# Side-chain preferences of a nanobody against a Myxococcia glutathione transferase

A lone tryptophan, set in a helix near the C-terminus, is the most distinctive residue of the site considered here on a glutathione transferase from Myxococcia. The site combines helices and loops, and the binder is a nanobody (VHH) of 125 residues.

Target sequence: MAPDLTLYADSAWMSPWVFHALVALEEKQLAYKLETIPLPIAEPLRSQLADKAILGKVPLLIHDGVWITESLAISEYLAERFPTPGNPRLFPADLVERARARQVMSWLRTSLMALRNDRPTSGVFGHPTVRPLSDKAKADADELVRVASRLVAPGKTQMFAEWSIADADLALCLMRMVAGQDHMPEHLVQYALAQWDRRSIKRFLAHVPTTP

Starting nanobody: QVQLQESGGGLVQPGSSLRLSCAASGFTFDDYEMHWVRQAPGKGPEWVSIISTDGSKINYATSVKGRFSISRDNPSKTLYLQMNSLRPEDSAVYYCARGPPGHWLVLLLVERGYRGQGTQVTVSS

Predicted complex (target, then binder):
Amino acid sequence: MAPDLTLYADSAWMSPWVFHALVALEEKQLAYKLETIPLPIAEPLRSQLADKAILGKVPLLIHDGVWITESLAISEYLAERFPTPGNPRLFPADLVERARARQVMSWLRTSLMALRNDRPTSGVFGHPTVRPLSDKAKADADELVRVASRLVAPGKTQMFAEWSIADADLALCLMRMVAGQDHMPEHLVQYALAQWDRRSIKRFLAHVPTTP
Amino acid sequence: QVQLQESGGGLVQPGSSLRLSCAASGFTFDDYEMHWVRQAPGKGPEWVSIISTDGSKINYATSVKGRFSISRDNPSKTLYLQMNSLRPEDSAVYYCARGPPGHWLVLLLVERGYRGQGTQVTVSS
Repeated sequence: MAPDLTLYADSAWMSPWVFHALVALEEKQLAYKLETIPLPIAEPLRSQLADKAILGKVPLLIHDGVWITESLAISEYLAERFPTPGNPRLFPADLVERARARQVMSWLRTSLMALRNDRPTSGVFGHPTVRPLSDKAKADADELVRVASRLVAPGKTQMFAEWSIADADLALCLMRMVAGQDHMPEHLVQYALAQWDRRSIKRFLAHVPTTP
Repeated sequence: QVQLQESGGGLVQPGSSLRLSCAASGFTFDDYEMHWVRQAPGKGPEWVSIISTDGSKINYATSVKGRFSISRDNPSKTLYLQMNSLRPEDSAVYYCARGPPGHWLVLLLVERGYRGQGTQVTVSS
């Protein structure tokens, strides 16, 4: 019997946070059942989910009766519940690198709102459109490039000594700019493209509906 | 260093056939899905076809389905496109590309110059 793991995703496959959770499961090499819910989650289902998971949102992980929402809480749970060496590492082994990974992932969840609005994930996972960035989004894009350039040296395909799930989150945010054809250093394009070649990320992309 | 070299294009009449080849080097060819993309003068690139790593899954753009056939030979690191019943609207420079599923990224990469020289196919009466 596969582990009793279930991931609930949005049925449109546009959520960057479902992306994070699915990539975490795939990188941990865990078997799981996948379910989808259309967004917004309608009542009474939203309330029923919240009764069990505190929050009625996706991504939602269910493991042996434990219901967890919030993508980073899910990946942290998976890292601790299914540790190395039994399953591949998600977070850096080094304390300082691990703190930096969490810093970056938290920042990406709470910042860059103008950029994220002007460059939605529908442009990354679906059909990109090329439009000029608003002034606020351009400032966000400049900040993303500055931060990413400090974390990813030219020629590198990961932030730290080993790959971590922070690389998936940063790459997705950079892919917003790639899809929008925004100006950015070539080495950051190459870094993002290297992530897009990872099996875990390709597994997520395979769920996104294709158009003829 | 990824290198892709397309060949086999030419000037032909409508209804003719051509076989394009793409020689790959600088990466582990067997590990990547491969695409054909084409670009007519003054137009954006158009996705044509994809073939999986072992050749077991293949898809085509609607405009070429039933007329074009993609194949690969992993030992020789070569990708092919057999083009039958050619039409004037098939005239374009043809590029091969490696990449993930999802054709928008492949199209963008070709547009940004992550490609070979391409091979010209011209179909005219």

All structures and outcomes below are computed predictions, and no binding has been measured. Residues are numbered sequentially along each chain, without an antibody numbering scheme. Each trial makes one edit to the running best nanobody, initially the starting design, and is judged against it.

## 1. R112L

It would seem that R112L leaves predicted affinity for the target far lower. In the starting design, R112 of CDR3 forms a salt bridge with the target's E186. Leucine cannot pair with a carboxylate, which may explain the loss, although the variant cannot be placed reliably on the target and its contacts remain uncertain. Arginine stays.

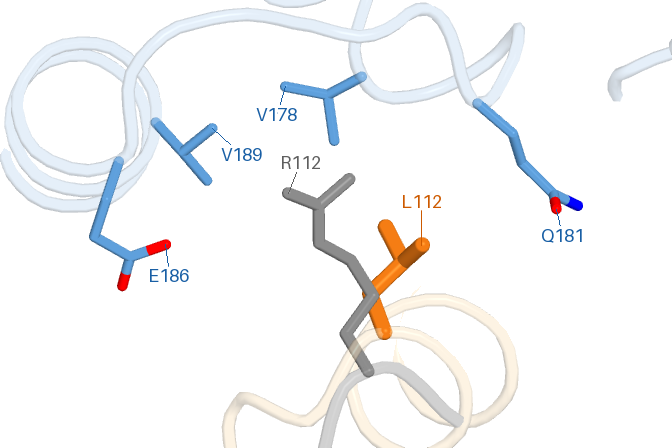
R112L with target residues V178, Q181, E186 and V189, showing the old side chain in gray, the new one in orange and the target's residues in blue. These views use one predicted model apiece and draw its polar contacts as dashes; only those that persist from model to model count as bonds in the text.

## 2. G102L

The G102L variant is predicted to gain a great deal of affinity. Glycine at this CDR3 position has no stable contact, whereas leucine rests against the target's F125 and W196. Covering these aromatic rings with an aliphatic side chain probably drives the gain, but the whole pose also shifts. The binder's N59 gains a hydrogen bond to the backbone of target T210, and its P100 meets target L205. Meanwhile, binder L108 draws away from target V178 and Q181, and binder Y114 loses its hydrogen bond to target E186. G102L is carried forward.

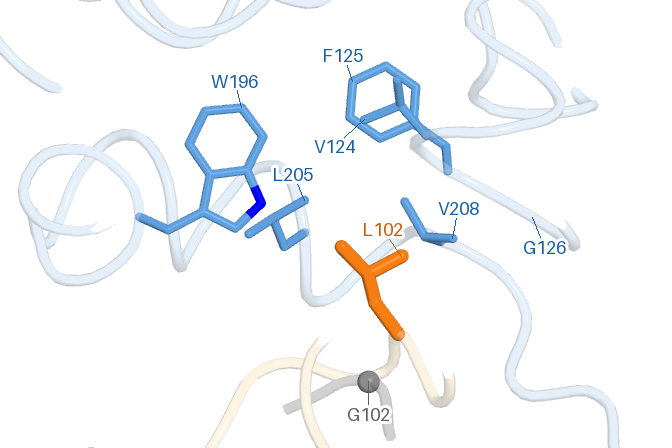
G102L with target residues V124, F125, G126, W196, L205 and V208.

## 3. L109M

For L109M, the model indicates severely impaired binding. Both side chains at this CDR3 position lie against the target's L193. Elsewhere, binder Y114 gains a hydrogen bond to target Q190, while binder N59 loses its bond to the backbone of target T210. These changes do not readily explain so large a loss, though flexible methionine may fit less snugly than branched leucine. The edit is dropped.

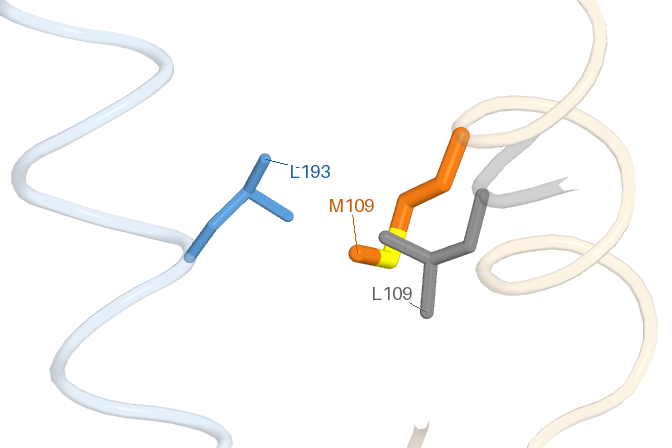
L109M with the target's L193.

## 4. P101V

P101V appears to leave computed affinity much lower. The CDR3 proline touches the target's L205 and T210, and valine keeps only L205. The binder also loses the N59 bond to target T210 and the P100 contact with target L205, although its L105 and Y114 pick up target L193 and Q190, respectively. Because proline restricts the backbone, it may hold the loop in a shape that valine cannot maintain. Proline is retained.

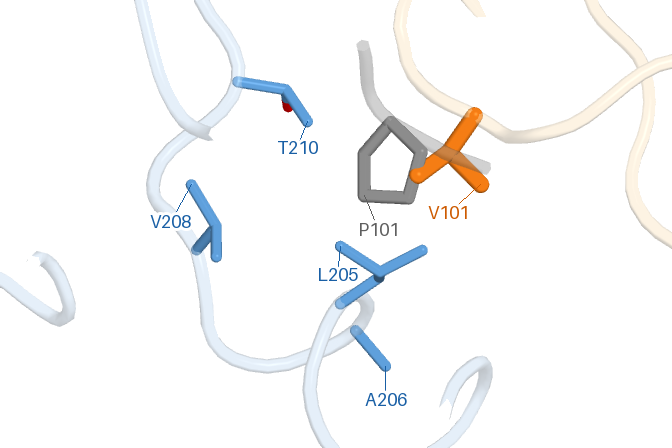
P101V with target residues L205, A206, V208 and T210.

## 5. L108Y

The L108Y variant is expected to gain affinity for the target. In the running best, this CDR3 leucine only grazes the target's V178. Tyrosine lies against both V178 and V189, and binder Y114 gains a hydrogen bond to target Q190. The larger ring plausibly spans a gap to these helical valines that leucine leaves open. L108Y joins G102L in the running best.

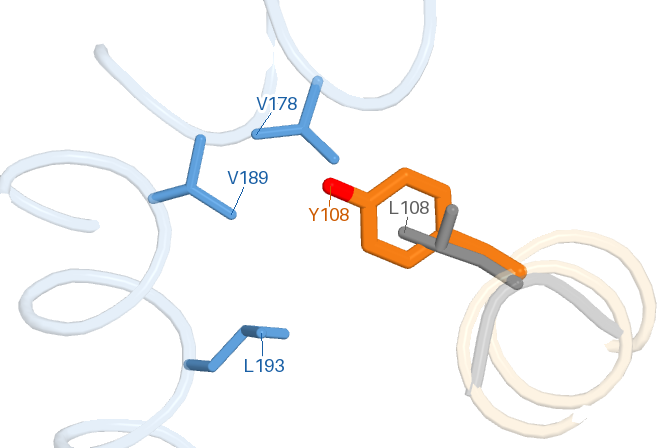
L108Y with target residues V178, V189 and L193.

## 6. K57W

Modelling of K57W points to impaired binding. Neither lysine nor tryptophan holds a lasting contact from this CDR2 position. Elsewhere, the binder's Y32, E33 and L105 gain contacts with the target's D197, K202 and L193, respectively, but binder L102 parts from target W196. That separation may outweigh the gains, though any link to the edit is indirect. Lysine stays.

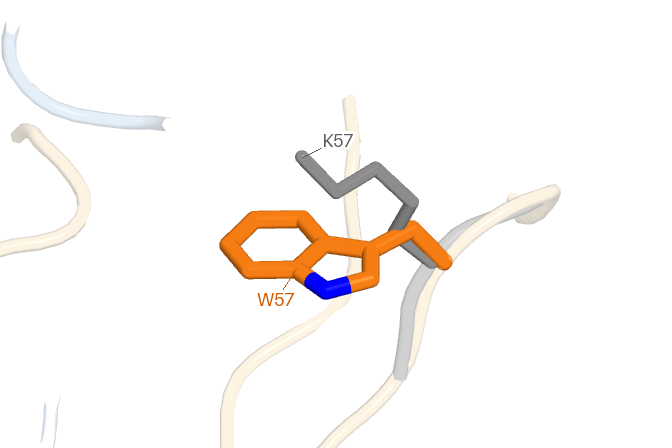
K57W, with the old binder laid onto the new pose and no target residue close enough to be drawn.

## 7. E33Y

It would seem that E33Y leaves predicted affinity higher. The CDR1 glutamate has no settled partner, while tyrosine rests on the target's A206 and forms a hydrogen bond to its backbone. Alanine's small side chain can leave the main chain accessible, which would suit a ring tipped with a hydroxyl. Binder H103 loses a hydrogen bond to the backbone of target T211, apparently a tolerable cost. E33Y is carried forward.

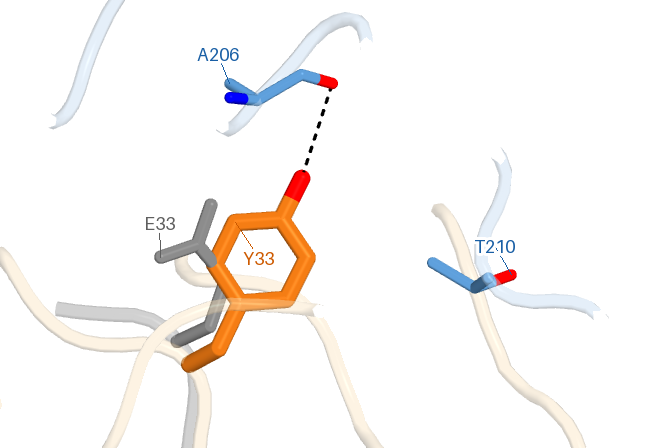
E33Y with the target's A206 and T210.

## 8. R112T

The R112T variant is predicted to lose affinity. Threonine, short and neutral, gives up the salt bridge to target E186 and finds no replacement. Binder Y32 also loses its hydrogen bond to target K202, and binder L105 leaves target M175. Together with the leucine result, this suggests that the position needs arginine's charge or reach, and that polarity alone is insufficient. The running best is unchanged.

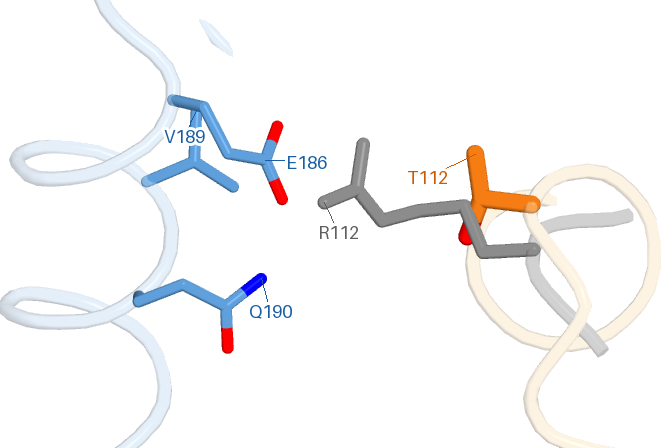
R112T with target residues E186, V189 and Q190.

## 9. L102S

For L102S, the model returns weaker binding. Leucine covers the target's F125 and W196, whereas serine merely brushes its V124. The binder's Y32, W47 and I50 also lose their respective contacts with target K202, T210 and P212. Like glycine, serine probably offers too little nonpolar surface for the aromatic pair, and leucine is kept.

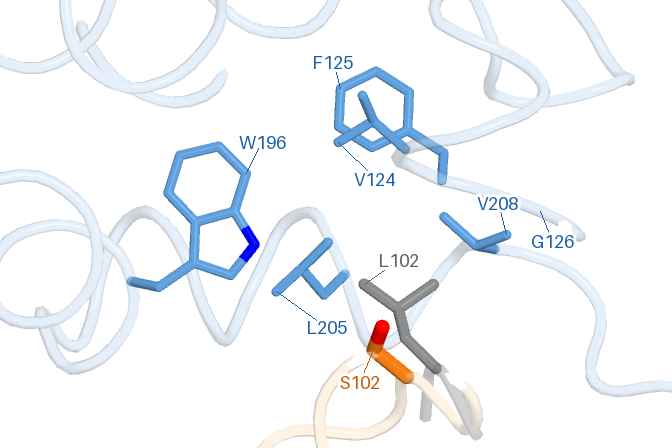
L102S with target residues V124, F125, G126, W196, L205 and V208.

## 10. Y108W

Y108W appears to leave modelled affinity about where it was. Tryptophan preserves the contacts with target V178 and V189 and extends to L193. Since the added reach brings no clear benefit, covering the valines with an aromatic ring may be most of what this position can contribute. Tyrosine remains.

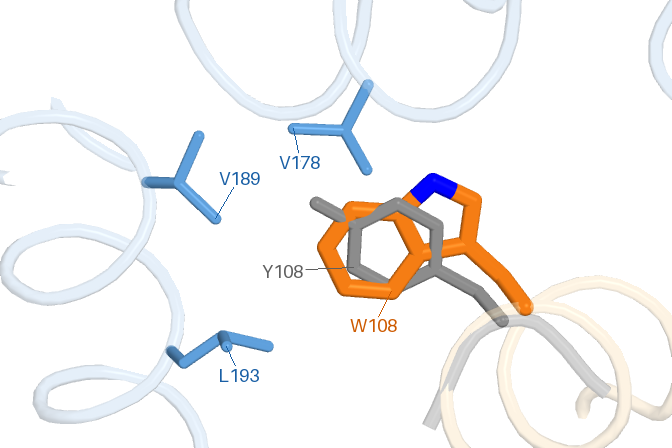
Y108W with target residues V178, V189 and L193.

## 11. R98N

The R98N variant is expected to keep roughly the affinity of the running best. The CDR3 arginine forms a salt bridge with target D197, and asparagine has no persistent contact. Binder Y32 moves against D197 and may compensate. Alternatively, the bridge may barely repay the cost of removing water from its charges. The edit is not adopted.

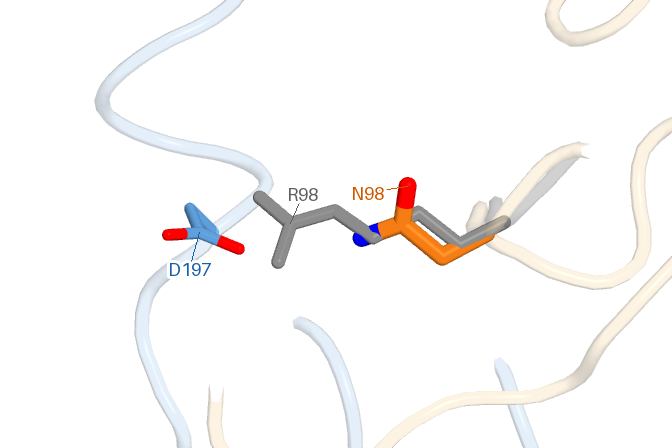
R98N with the target's D197.

## 12. H103N

Modelling of H103N shows essentially unaltered binding. This CDR3 histidine forms a hydrogen bond with the target's H127 and lies against both H127 and P212. Asparagine instead bonds to the backbone of target T211. The contacts with these target loops may be interchangeable, or may simply contribute little. Histidine stays.

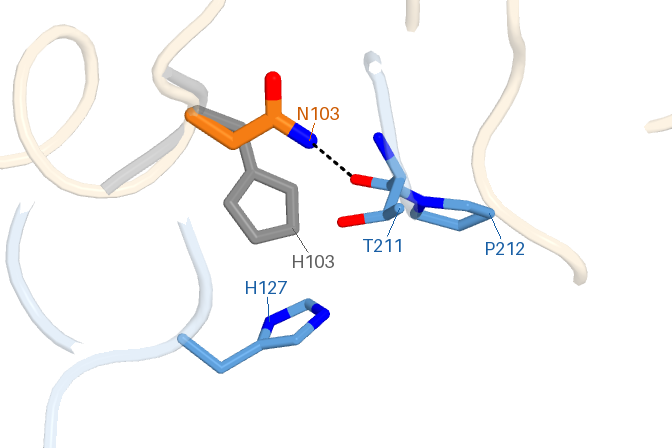
H103N with target residues H127, T211 and P212.

## 13. H103A

It would seem that H103A leaves predicted affinity much as it was. Alanine gives up the contacts with target H127 and P212 and makes no stable ones of its own. This favors the second reading of the previous trial: the side chain at position 103 probably adds little, despite its place in the interface. The running best stands.

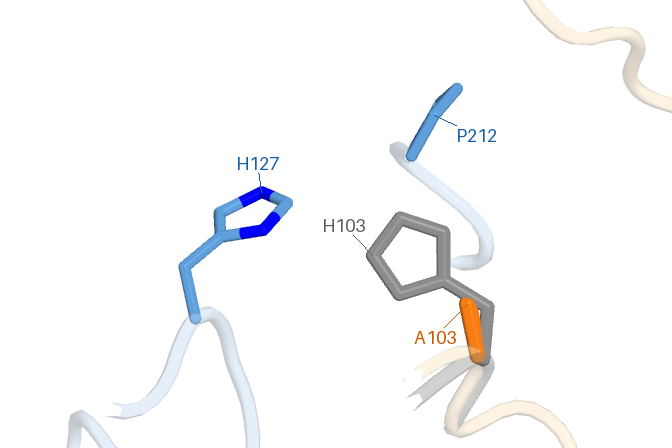
H103A with the target's H127 and P212.

## 14. R112D

The R112D variant is predicted to lose affinity sharply. The salt bridge with target E186 disappears, aspartate finds no steady partner, and binder Y32 loses its hydrogen bond to target K202. Repulsion between aspartate and E186 could explain why reversing the charge costs more than substituting threonine. Arginine is retained.

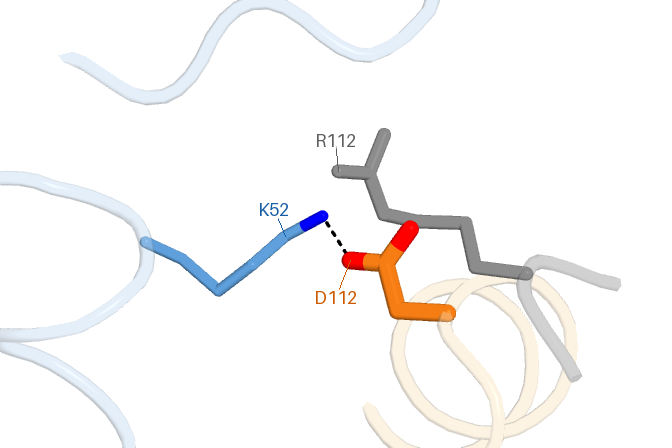
R112D with the target's K52, the old binder being laid onto the new pose.

## 15. I50T

For I50T, the model indicates little change in binding. The CDR2 isoleucine touches target T210, and the smaller threonine does not hold that contact. However, binder P101 now meets T210, and binder N59 trades its hydrogen bond to that residue's backbone for one to its side chain. Other residues may thus keep this target loop engaged. The edit is set aside.

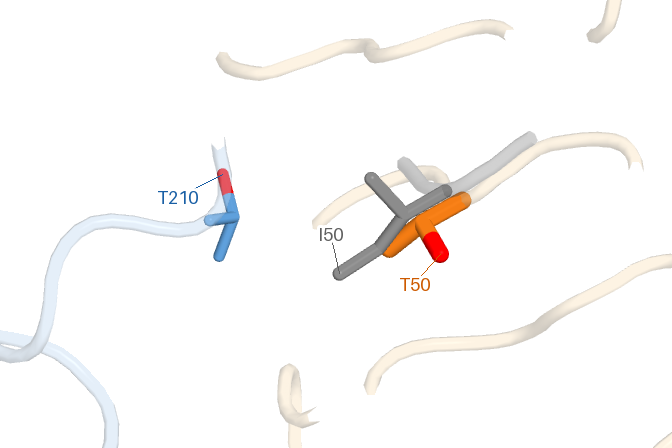
I50T with the target's T210.

## 16. W104M

W104M appears to leave computed affinity far lower. The CDR3 tryptophan nestles among the target's V124, P128, V178 and A179 and forms a hydrogen bond to the V124 backbone. Methionine has neither the broad ring nor its NH donor, and either absence could matter. The variant has no trustworthy placement on the target, so its contacts cannot settle the question. Tryptophan stays.

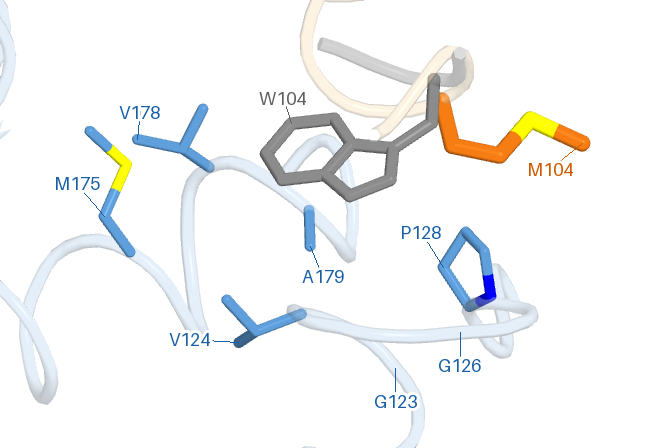
W104M with target residues including V124, P128, M175, V178 and A179.

## 17. P101I

The P101I variant is expected to lose affinity. In the running best, proline contacts target L205, and isoleucine reaches V208 and T210 as well. Yet binder P100 comes away from L205, and binder Y33 no longer rests on target A206. Valine also costs the P100 contact, which supports the inference that P101 serves to shape the loop and position its neighbor. Proline is kept.

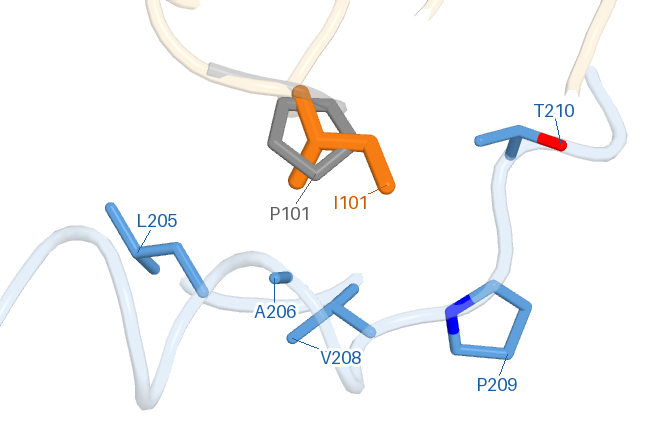
P101I with target residues L205, A206, V208, P209 and T210.

## 18. Y32W

Modelling of Y32W gives about the same binding as the running best. The CDR1 tyrosine forms a hydrogen bond with target K202, whereas tryptophan lies against D197 and K202 without that bond. A polar interaction seems to be exchanged for surface contact of similar worth. The edit is not carried forward.

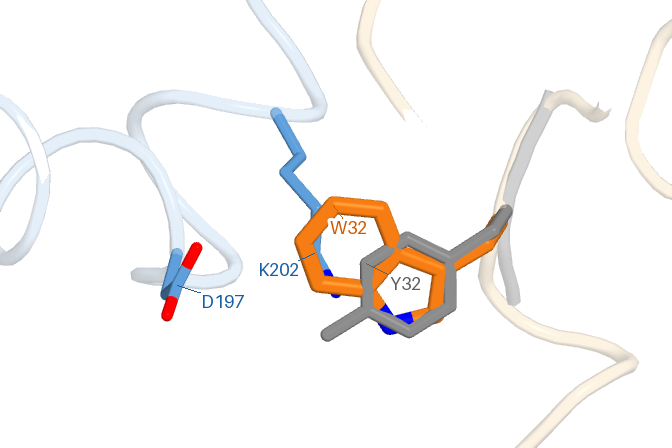
Y32W with the target's D197 and K202.

## The overall best design

The best design is E33Y/G102L/L108Y. Its predicted binding is far better than that of the starting nanobody, and its interface is modelled with confidence.

Final sequence: QVQLQESGGGLVQPGSSLRLSCAASGFTFDDYYMHWVRQAPGKGPEWVSIISTDGSKINYATSVKGRFSISRDNPSKTLYLQMNSLRPEDSAVYYCARGPPLHWLVLYLVERGYRGQGTQVTVSS

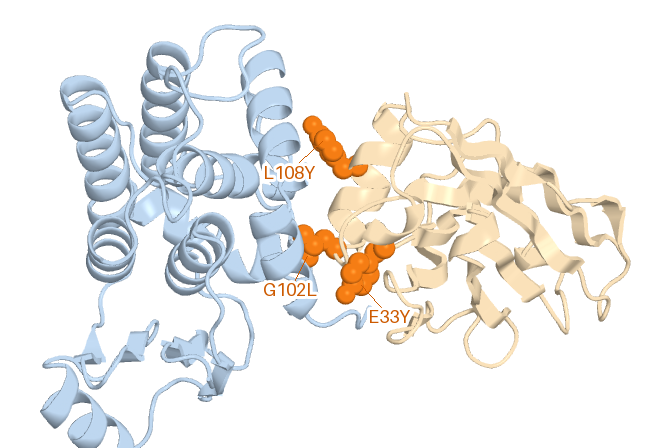
The whole final complex, with the target in pale blue, the binder in pale orange and the side chains that differ from the start as orange spheres.

## What this target wants from a binder

The predictions favor a largely hydrophobic interface carried by CDR3. They prefer tryptophan at binder position 104, against target V124, P128, V178 and A179, and leucine at 102, over target F125 and W196. Position 108 does best with an aromatic ring, either tyrosine or tryptophan, on target V178 and V189. Leucine is favored at 109, against target L193, and proline at 101, probably for the shape it gives the loop.

Among polar contacts, the predictions favor arginine at binder position 112, paired with target E186, and tyrosine at 33 in CDR1, bonded to the backbone of target A206. Binder positions 32, 50, 98 and 103 tolerate the replacements tried, so a modelled hydrogen bond or salt bridge does not by itself show that a residue matters.

The choices to avoid in the binder, on these predictions, are glycine or serine at 102, β-branched residues at 101, methionine at 104 or 109, tryptophan at 57, and removal or reversal of the positive charge at 112.